The starting design was an antibody Fv, a heavy and a light variable domain, with no settled position on its target, an XRE family transcriptional regulator from Bacillales. All structures and outcomes here were computed rather than measured, with effects on binding inferred from how the modelled interfaces were rated.

Target sequence, possibly a single domain: MSNIVEEHRKKLEKSQEEIATHLGISRQHYNAIENNRSKPSVELAKALAEVLGISWTIFFDNEVNT

Starting design: VH: QVQLVQSGAEVKKPGSSVKVSCKASGYTSTVTQDNWVRQAPGQGLEWMGRVYWNRGRIDYAEKFKKRVTITADKSTSTAYMELSSLRSEDTAVYYCARDARGIFYLYYWGQGTLVTVSS VL: EIVLTQSPDFQSVTPKEKVTITCSANSAVDKIYWYQQKPDQSPKLWVHGTKKLESGVPSRFSGSGSGTDFTLTINSLEAEDAATYYCHHTTTTPDTFGGGTKVEIK

A model of the two together, with the target as the first chain:
Amino acid sequence: MSNIVEEHRKKLEKSQEEIATHLGISRQHYNAIENNRSKPSVELAKALAEVLGISWTIFFDNEVNT
Amino acid sequence: QVQLVQSGAEVKKPGSSVKVSCKASGYTSTVTQDNWVRQAPGQGLEWMGRVYWNRGRIDYAEKFKKRVTITADKSTSTAYMELSSLRSEDTAVYYCARDARGIFYLYYWGQGTLVTVSS
Amino acid sequence: EIVLTQSPDFQSVTPKEKVTITCSANSAVDKIYWYQQKPDQSPKLWVHGTKKLESGVPSRFSGSGSGTDFTLTINSLEAEDAATYYCHHTTTTPDTFGGGTKVEIK
């Protein structure tokens, strides 16, 4: 499965650290979200989506499509 | 384009407080940070703190933590910095600065607010 | 807290000569941002991500470095380049700036 979150971060030419710092979270937390080991809150998902230029529902697609 | 417009210059007595406003206009984003940076006459830039609009988190430089209160009002797109217990060495130009979306550094700068602390 | 030390504090340089400004961190930083400030003006973002010139910045400027040592270079100084230059990081909280380097035309 392609990692849309990582793809869009790389299009911005930003490190995981840069994204995390911009959002006010730890790099470890961001890494877990990018790699599907942790789900963001809805508020954090919307913030990530705005930064990355993606739909915030991507973080919850598997949970919504039951 | 974002524009940051700050409140006007102020003259204050030692021991008082000042509250500087920074109103954003133009396209604005919930995923942004407003930073407060000051510059004493003839001196360099000094970071004071920032507010994260998406989370309401506020980070302070340790030097200012006990005297600075940073707040933000979404309804007016205005951030505030209040510095209390003013001293003569707090005489400076106070800037607000905002990152651009997709650019994580201080891209937009307000015009600056001169705060003069004199007896 | 990461301390950025700029060197030199001040340079007076003959036009067309090279200007080199250094920014040294006391621990590793991801990227450095450079700002230009002219008298009575707000700072302007000049170089981002260590190396990327902002729109409108002349190609005579270049940024380089990694880890703890970073450089802003002006290959051939022009009169309009007279300003104070600051380095800045946001790798960890708190953000810090270098002390600034004032560049004047001799």
């Amino acid at each position: 499965m392609s990692n849309i979150v990582e793809e869009h971060r790389k299009k911005l030419e930003k490190s995981q650290e840069e994204i995390a710092t911009h959002l006010g979270i730890s790099r470890q937390h961001y890494n877990a979200i990018e790699n599907n080991r942790s789900k963001p809150s809805v508020e954090l998902a919307k913030a990530l989506a705005e930064v990355l230029g993606i739909s915030w529902t991507i973080f919850f697609d598997n949970e919504v499509n039951t | 384009q974002v524009q940051l417009v700050q409140s006007g210059a102020e003259v204050k007595k030692p021991g008082s407080s000042v509250k500087v406003s920074c109103k954003a206009s133009g396209y604005t984003s919930t995923v942004t940070q407003d930073n407060w940076v000051r510059q004493a006459p003839g001196q360099g830039l000094e970071w004071m703190g920032r507010v994260y609009w998406n989370r309401g988190r506020i980070d302070y430089a340790e030097k200012f933590k006990k005297r600075v209160t940073i707040t933000a009002d979404k309804s007016t797109s205005t951030a505030y910095m209040e510095l209390s217990s003013l001293r003569s060495e707090d005489t400076a130009v106070y800037y607000c600065a905002r990152d651009a979306r997709g650019i994580f550094y201080l891209y937009y700068w307000g015009q600056g607010t001169l705060v003069t602390v004199s007896s | 807290e990461i301390v950025l030390t700029q060197s030199p504090d001040f340079q007076s340089v003959t036009p067309k000569e090279k200007v080199t400004i250094t920014c040294s961190a006391n621990s590793a930083v991801d990227k450095i941002y450079w700002y230009q400030q002219k008298p009575d003006q707000s700072p302007k973002l000049w170089v981002h991500g260590t190396k990327k010139l902002e729109s409108g910045v002349p190609s005579r400027f270049s940024g380089s470095g990694s880890g703890t040592d970073f450089t802003l270079t002006i290959n051939s100084l022009e009169a309009e380049d007279a300003a104070t230059y600051y380095c800045h990081h946001t790798t960890t909280t708190p953000d810090t700036f270098g002390g600034g380097t004032k560049v004047e035309i001799k």

H: and L: mark the antibody's heavy and light chains, and unprefixed residues belong to the target. Numbering runs sequentially along each chain. The current lead means the best design so far, beginning with the starting one.

## Trial 1

Mutating H:tyrosine 52 to phenylalanine in CDR-H2 and L:lysine 31 to tyrosine in CDR-L1 gave a design that underperformed the current lead in silico. The pair removed a hydroxyl from one loop and a positive charge from the other. Neither design docked reliably, so contacts could not explain the decline.

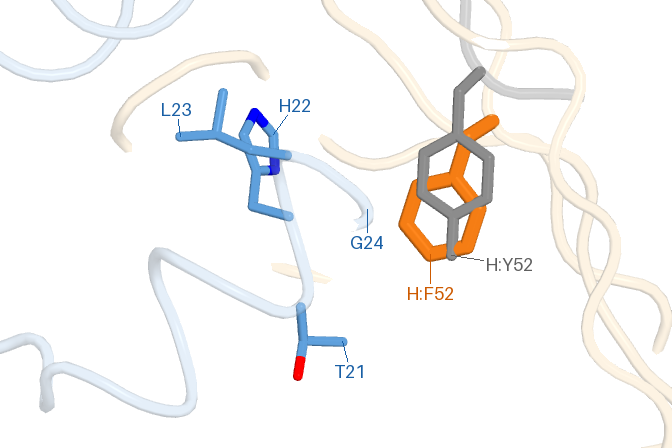
H:Tyr52 to Phe near target Thr21, His22, Leu23 and Gly24, with the old side chain gray, the new one orange and target residues blue. Only one of the repeated predictions is pictured each time, with dashes for its possible hydrogen bonds; the text goes by what most predictions agree on, which may be fewer bonds.

## Trial 2

With H:glycine 102 to leucine, H:isoleucine 103 to valine and L:lysine 31 to arginine, the design underperformed in silico. CDR-H3 lost a flexible glycine and had a neighboring side chain shortened, while CDR-L1 kept its charge. The placement remained uncertain.

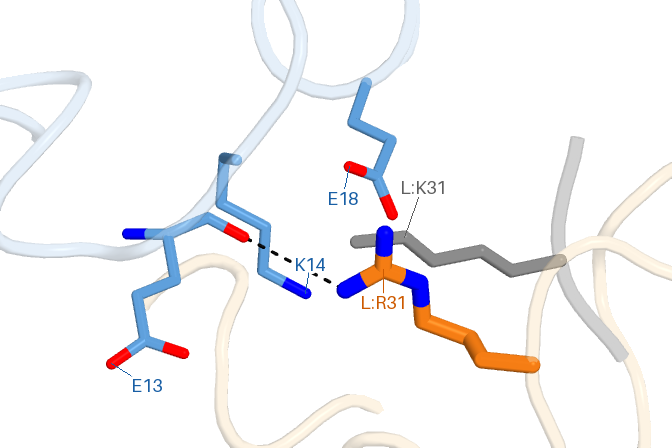
L:Lys31 to Arg near target Glu13, Lys14 and Glu18.

## Trial 3

H:tyrosine 52 to valine and H:arginine 55 to methionine left performance about level in silico. Replacing an aromatic ring and a charge in CDR-H2 with aliphatic side chains produced no dependable pose, and the current lead stayed.

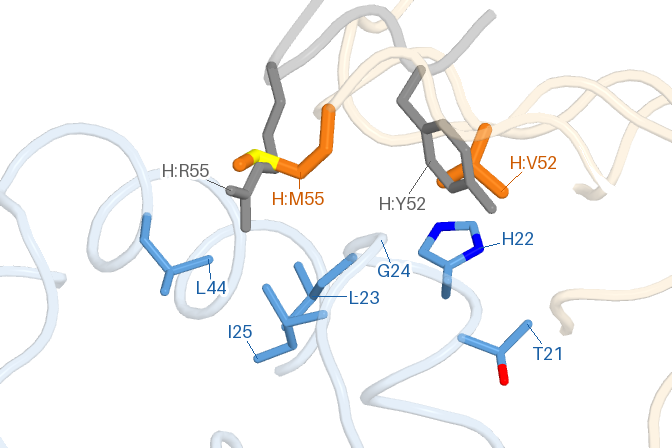
H:Tyr52 to Val and H:Arg55 to Met near target Thr21 through Ile25.

## Trial 4

H:valine 31 to arginine, H:arginine 101 to asparagine and H:phenylalanine 104 to tyrosine together underperformed in silico. They effectively moved a positive charge from CDR-H3 to CDR-H1 and added a ring hydroxyl. With docking unresolved, the cause was unclear.

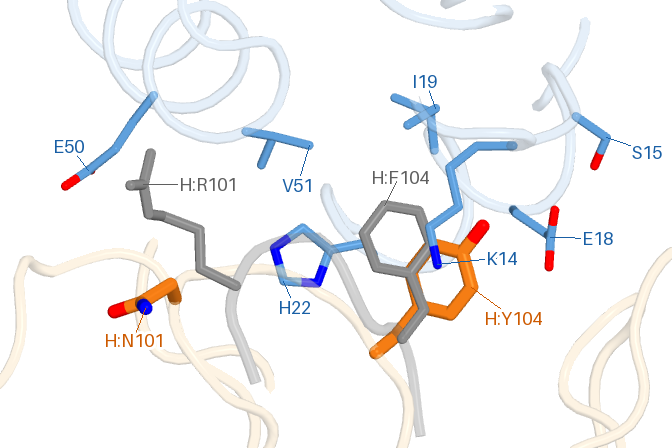
H:Phe104 to Tyr and H:Arg101 to Asn near target Lys14, Ile19, His22, Glu50 and Val51.

## Trial 5

The design carrying H:valine 31 to tryptophan and H:asparagine 54 to glutamine underperformed in silico. Both mutations enlarged a side chain, in CDR-H1 and CDR-H2 respectively, without yielding a trustworthy interface.

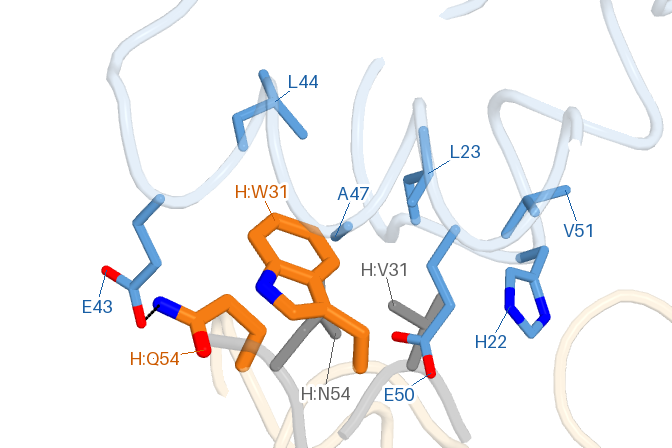
H:Val31 to Trp and H:Asn54 to Gln near target Leu23, Ala47, Glu50 and Val51.

## Trial 6

Pairing H:valine 31 to phenylalanine with H:tyrosine 52 to leucine underperformed in silico. CDR-H1 gained a ring and CDR-H2 lost one, but the model still could not place the antibody with confidence.

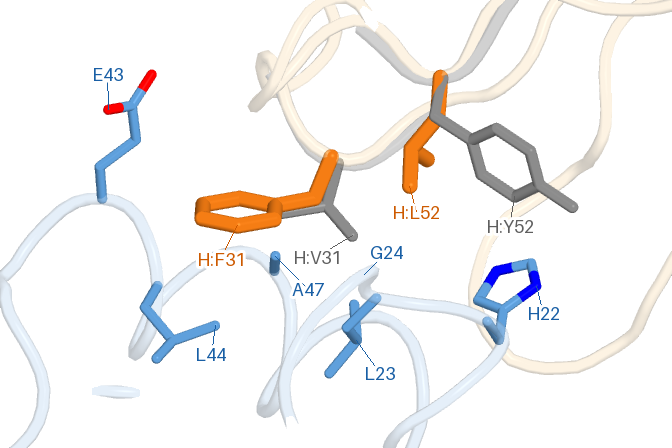
H:Val31 to Phe and H:Tyr52 to Leu near target His22, Leu23, Gly24 and Ala47, with the old binder superimposed on the new pose.

## Trial 7

After H:valine 31 to threonine, H:aspartate 99 to serine and L:lysine 52 to glutamate, the design underperformed in silico. Threonine kept valine's shape while adding polarity, CDR-H3 lost an acid, and a CDR-L2 charge was reversed. Every replacement of H:Val31 had now accompanied a decline, though always with other mutations and without interpretable contacts.

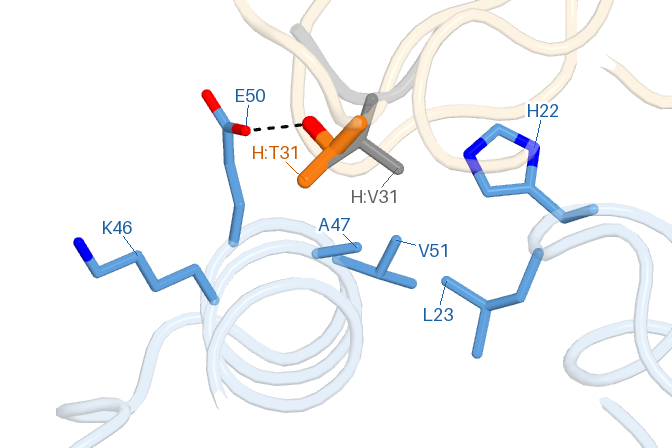
H:Val31 to Thr near target Leu23, Ala47, Glu50 and Val51.

## Trial 8

H:tyrosine 52 to proline with H:isoleucine 103 to leucine roughly matched the current lead in silico. Proline restricts the backbone, whereas leucine merely shifts a branch point. No firm pose emerged, and neither was kept.

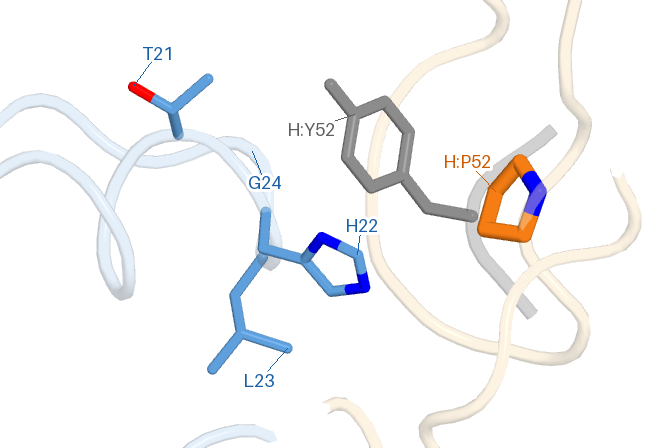
H:Tyr52 to Pro near target Thr21 through Gly24.

## Trial 9

Changing H:threonine 30 to asparagine and L:threonine 91 to arginine made little difference in silico. An amide in CDR-H1 and an extra positive charge in CDR-L3 left the docking undetermined, and both were dropped.

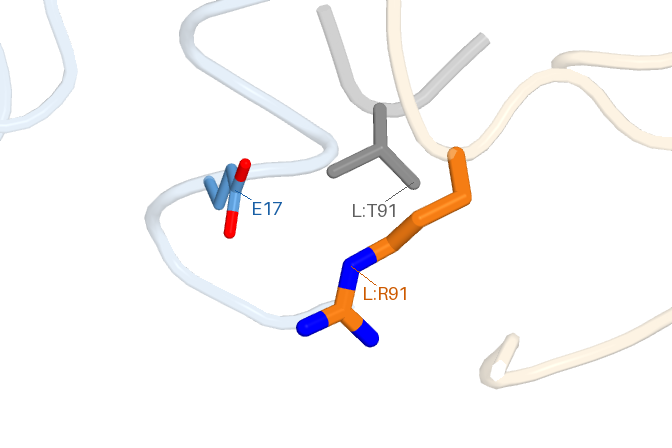
L:Thr91 to Arg near target Glu17.

## Trial 10

H:tyrosine 52 to leucine, combined with H:arginine 101 to lysine, performed about evenly with the current lead in silico and was not kept. CDR-H2 lost its tyrosine ring and CDR-H3 retained its charge. Since neither design had a credible pose, the tie said little about either position's needs.

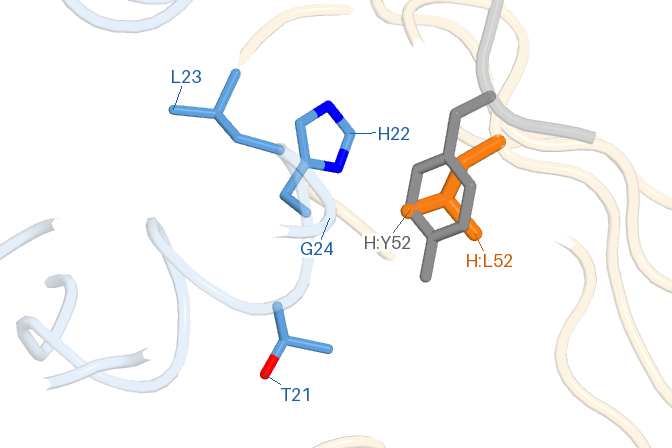
H:Tyr52 to Leu near target Thr21 through Gly24.

## Trial 11

With H:arginine 55 to asparagine and H:glycine 102 to asparagine, the design outperformed the current lead in silico. A confident pose appeared, in which H:Asn55 of CDR-H2 hydrogen-bonded to the backbone of Leu23, at the end of a target helix. Helix ends expose backbone groups that a short amide can satisfy, which may explain the fit. H:Asn102 made no consistent target contact, although it could have shaped CDR-H3. Both mutations were carried forward.

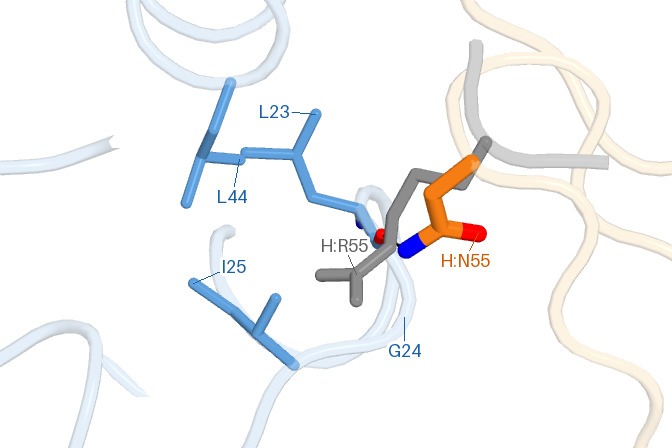
H:Arg55 to Asn near target Leu23, Gly24, Ile25 and Leu44.

## Trial 12

H:threonine 32 to valine, H:asparagine 55 to arginine and L:threonine 90 to isoleucine underperformed in silico as a set. The pose became unreliable again. H:Thr32 had made no stable contact and L:Thr90 had only grazed Thr21, so losing the H:Asn55 bond to Leu23 was the likeliest cause, though not an isolated one.

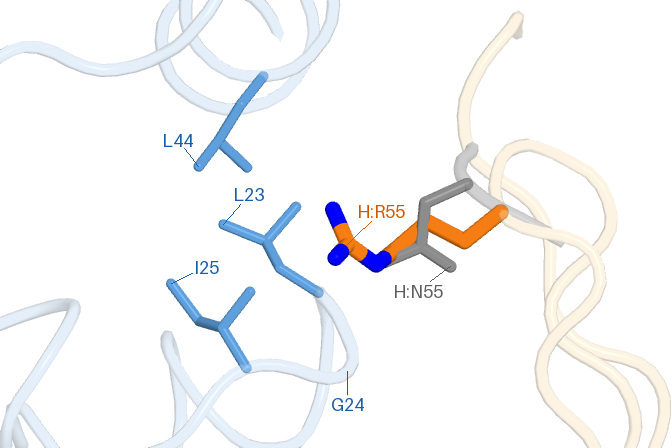
H:Asn55 to Arg near target Leu23, Gly24, Ile25 and Leu44.

## Trial 13

Mutating H:tyrosine 52 to asparagine, H:arginine 57 to histidine and H:aspartate 99 to glutamine made the design underperform badly in silico. No dependable pose survived. H:Tyr52 had hydrogen-bonded to the Thr21 backbone while lying against His22, Leu23 and Gly24. H:Arg57 had rested on Gly24 and bonded to its backbone, whereas H:Asp99 had scarcely reached His22. The shorter CDR-H2 side chains probably could not cover the helix end in the same way.

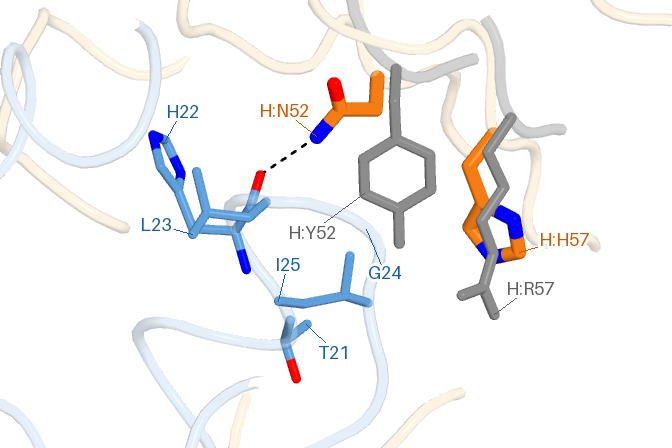
H:Tyr52 to Asn and H:Arg57 to His near target Thr21 through Ile25.

## Trial 14

H:glutamine 33 to threonine together with H:asparagine 55 to arginine underperformed in silico. H:Gln33 had lain against His22, hydrogen-bonding to its side chain and backbone, but the shorter threonine only brushed it. H:Arg55 leaned on Ile25 instead of bonding to the Leu23 backbone, and H:Asn54 lost its own bond there. New contacts, H:Asn54 against Ala47 and a hydrogen bond from L:Tyr33 to Glu18, apparently did not compensate.

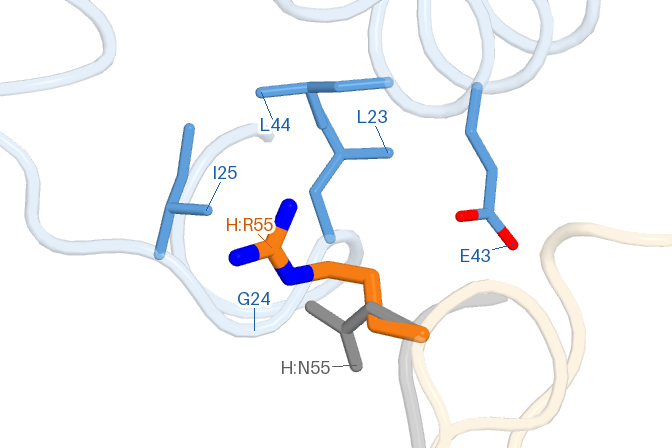
H:Asn55 to Arg near target Leu23, Gly24, Ile25 and Leu44.

## Trial 15

The pair H:asparagine 54 to histidine and H:aspartate 99 to methionine outperformed the current lead by a wide margin in silico. H:His54 preserved asparagine's packing and backbone hydrogen bond at Leu23 and also reached Ala47 on another helix. H:Met99 settled against His22, which aspartate had hardly contacted. A flexible, nonpolar side chain plausibly suited that ring better than a short acid.

The backbones of H:Ala100 and H:Arg101 gained hydrogen bonds to His22, and that of L:Thr91 gained one to Thr21. Meanwhile, H:Val31 stopped packing against Val51, and H:Gln33 against His22. Both mutations were kept, with their separate contributions unknown.

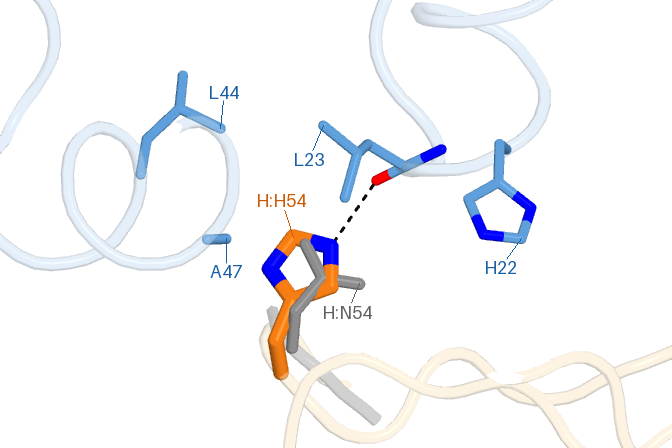
H:Asn54 to His near target His22, Leu23, Leu44 and Ala47.

## Trial 16

With H:arginine 101 to threonine, H:phenylalanine 104 to tryptophan and L:lysine 31 to isoleucine, the design underperformed sharply in silico. H:Thr101 lacked the backbone bond to His22 and only skimmed Glu50, where arginine had packed. H:Trp104 retained phenylalanine's contacts with Lys14, Ile19, His22 and Val51 but lost Glu18.

L:Lys31, despite lying near the like-charged Lys14, had formed a salt bridge with Glu18 and a hydrogen bond to the Glu13 backbone. Isoleucine could only rest against Glu18. Backbone-mediated bonds from H:Gln33 to His22 and L:Thr91 to Thr21 also vanished, as did L:Asp30 packing on Glu18, suggesting a widely loosened fit.

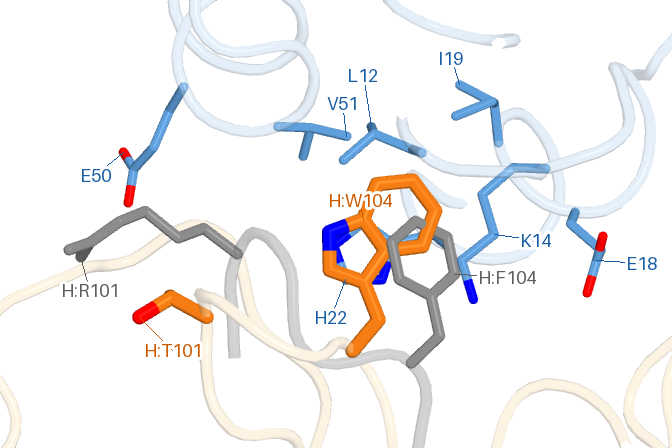
H:Phe104 to Trp and H:Arg101 to Thr near target Lys14, Glu18, Ile19, His22, Glu50 and Val51.

## Trial 17

H:tyrosine 52 to phenylalanine and L:lysine 31 to tyrosine, the pair from trial 1, heavily underperformed the current lead in silico. The antibody lost its defined placement. Phenylalanine lacked the hydroxyl to bond with the Thr21 backbone, and tyrosine could not replace lysine's salt bridge to Glu18. Either loss, or both, may have been responsible.

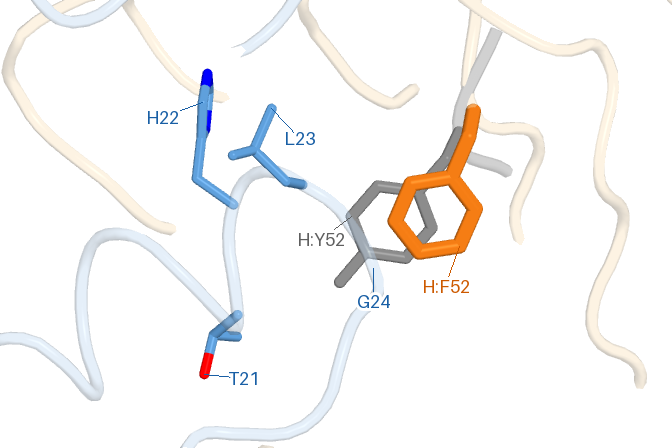
H:Tyr52 to Phe near target Thr21 through Gly24.

## Trial 18

Combining H:threonine 30 to isoleucine, H:arginine 101 to glycine and L:aspartate 30 to arginine gave a design that outperformed the current lead in silico. Where threonine had made no lasting contact, H:Ile30 lay against Lys46, Ala47 and Glu50, its backbone bonding to Glu50. H:Gly101 gave up packing on Glu50 but kept the backbone bond to His22, which required no side chain.

L:Asp30 had hydrogen-bonded to Ser15 but sat near the like-charged Glu17 and Glu18. L:Arg30 instead formed a salt bridge with Glu18, packed against it and Ser15, and bonded to the Glu13 backbone, plausibly turning repulsion into attraction.

H:Val31 traded packing on Glu50 for a backbone bond to it and gained contact with Leu23 and Val51. The bonds from H:Ser29 to Glu50 and H:Ala100 to His22 were lost. All three mutations were kept, and none could be credited alone.

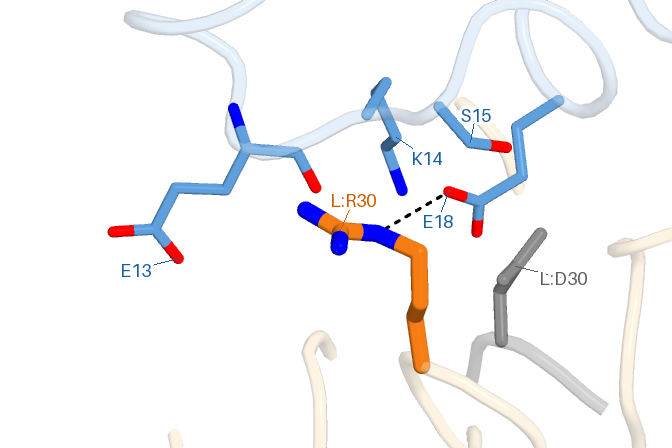
L:Asp30 to Arg near target Glu13, Lys14, Ser15 and Glu18.

## The final design

The best design came from trial 18 and carried the mutations of trials 11, 15 and 18. It far outperformed the start in silico and had a confidently predicted interface.

Final sequence: VH: QVQLVQSGAEVKKPGSSVKVSCKASGYTSIVTQDNWVRQAPGQGLEWMGRVYWHNGRIDYAEKFKKRVTITADKSTSTAYMELSSLRSEDTAVYYCARMAGNIFYLYYWGQGTLVTVSS VL: EIVLTQSPDFQSVTPKEKVTITCSANSAVRKIYWYQQKPDQSPKLWVHGTKKLESGVPSRFSGSGSGTDFTLTINSLEAEDAATYYCHHTTTTPDTFGGGTKVEIK

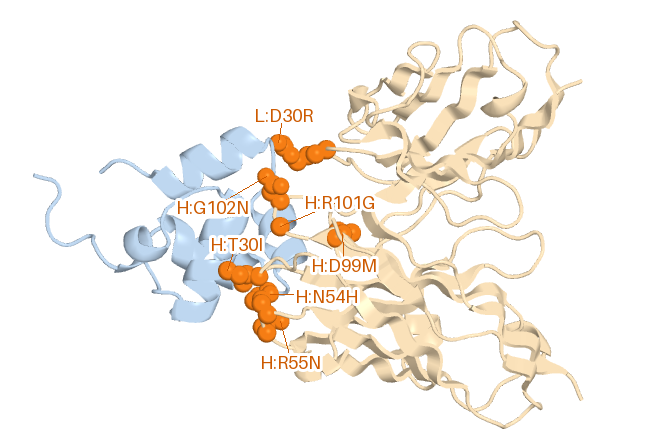
The whole final complex, with the target pale blue, the binder pale orange and side chains that differ from the start as orange spheres.

## What this target wants

The predictions favored enclosing the helix end from Thr21 to Gly24 with backbone-directed hydrogen bonds. In the final model, H:Tyr52 bonded to Thr21 while covering that stretch, H:Gln33 to His22, H:His54 to Leu23, and H:Asn55, having shifted partners, to Gly24, where H:Arg57 also rested. His22 additionally received the nonpolar H:Met99 and the backbone of H:Gly101.

Beside this center, the models favored hydrophobic side chains: H:Ile30 and H:Val31 over the surface formed by Leu23, Lys46, Ala47, Glu50 and Val51, and H:Phe104 against Lys14, Ile19, His22 and Val51. The acidic edge suited positive charges, with L:Arg30 paired to Glu18 and L:Lys31 finally to Glu13. L:Tyr33 bonded to Lys14, and L:Thr92 rested on Glu17.

The predictions argued against an acid at L:30, an uncharged L:31, arginine at H:55, shortening H:Gln33 or H:Arg57, replacing H:Tyr52 in the docked design, and enlarging H:Phe104. Because every mutation came in a combination, these preferences remain inferences about predicted binding.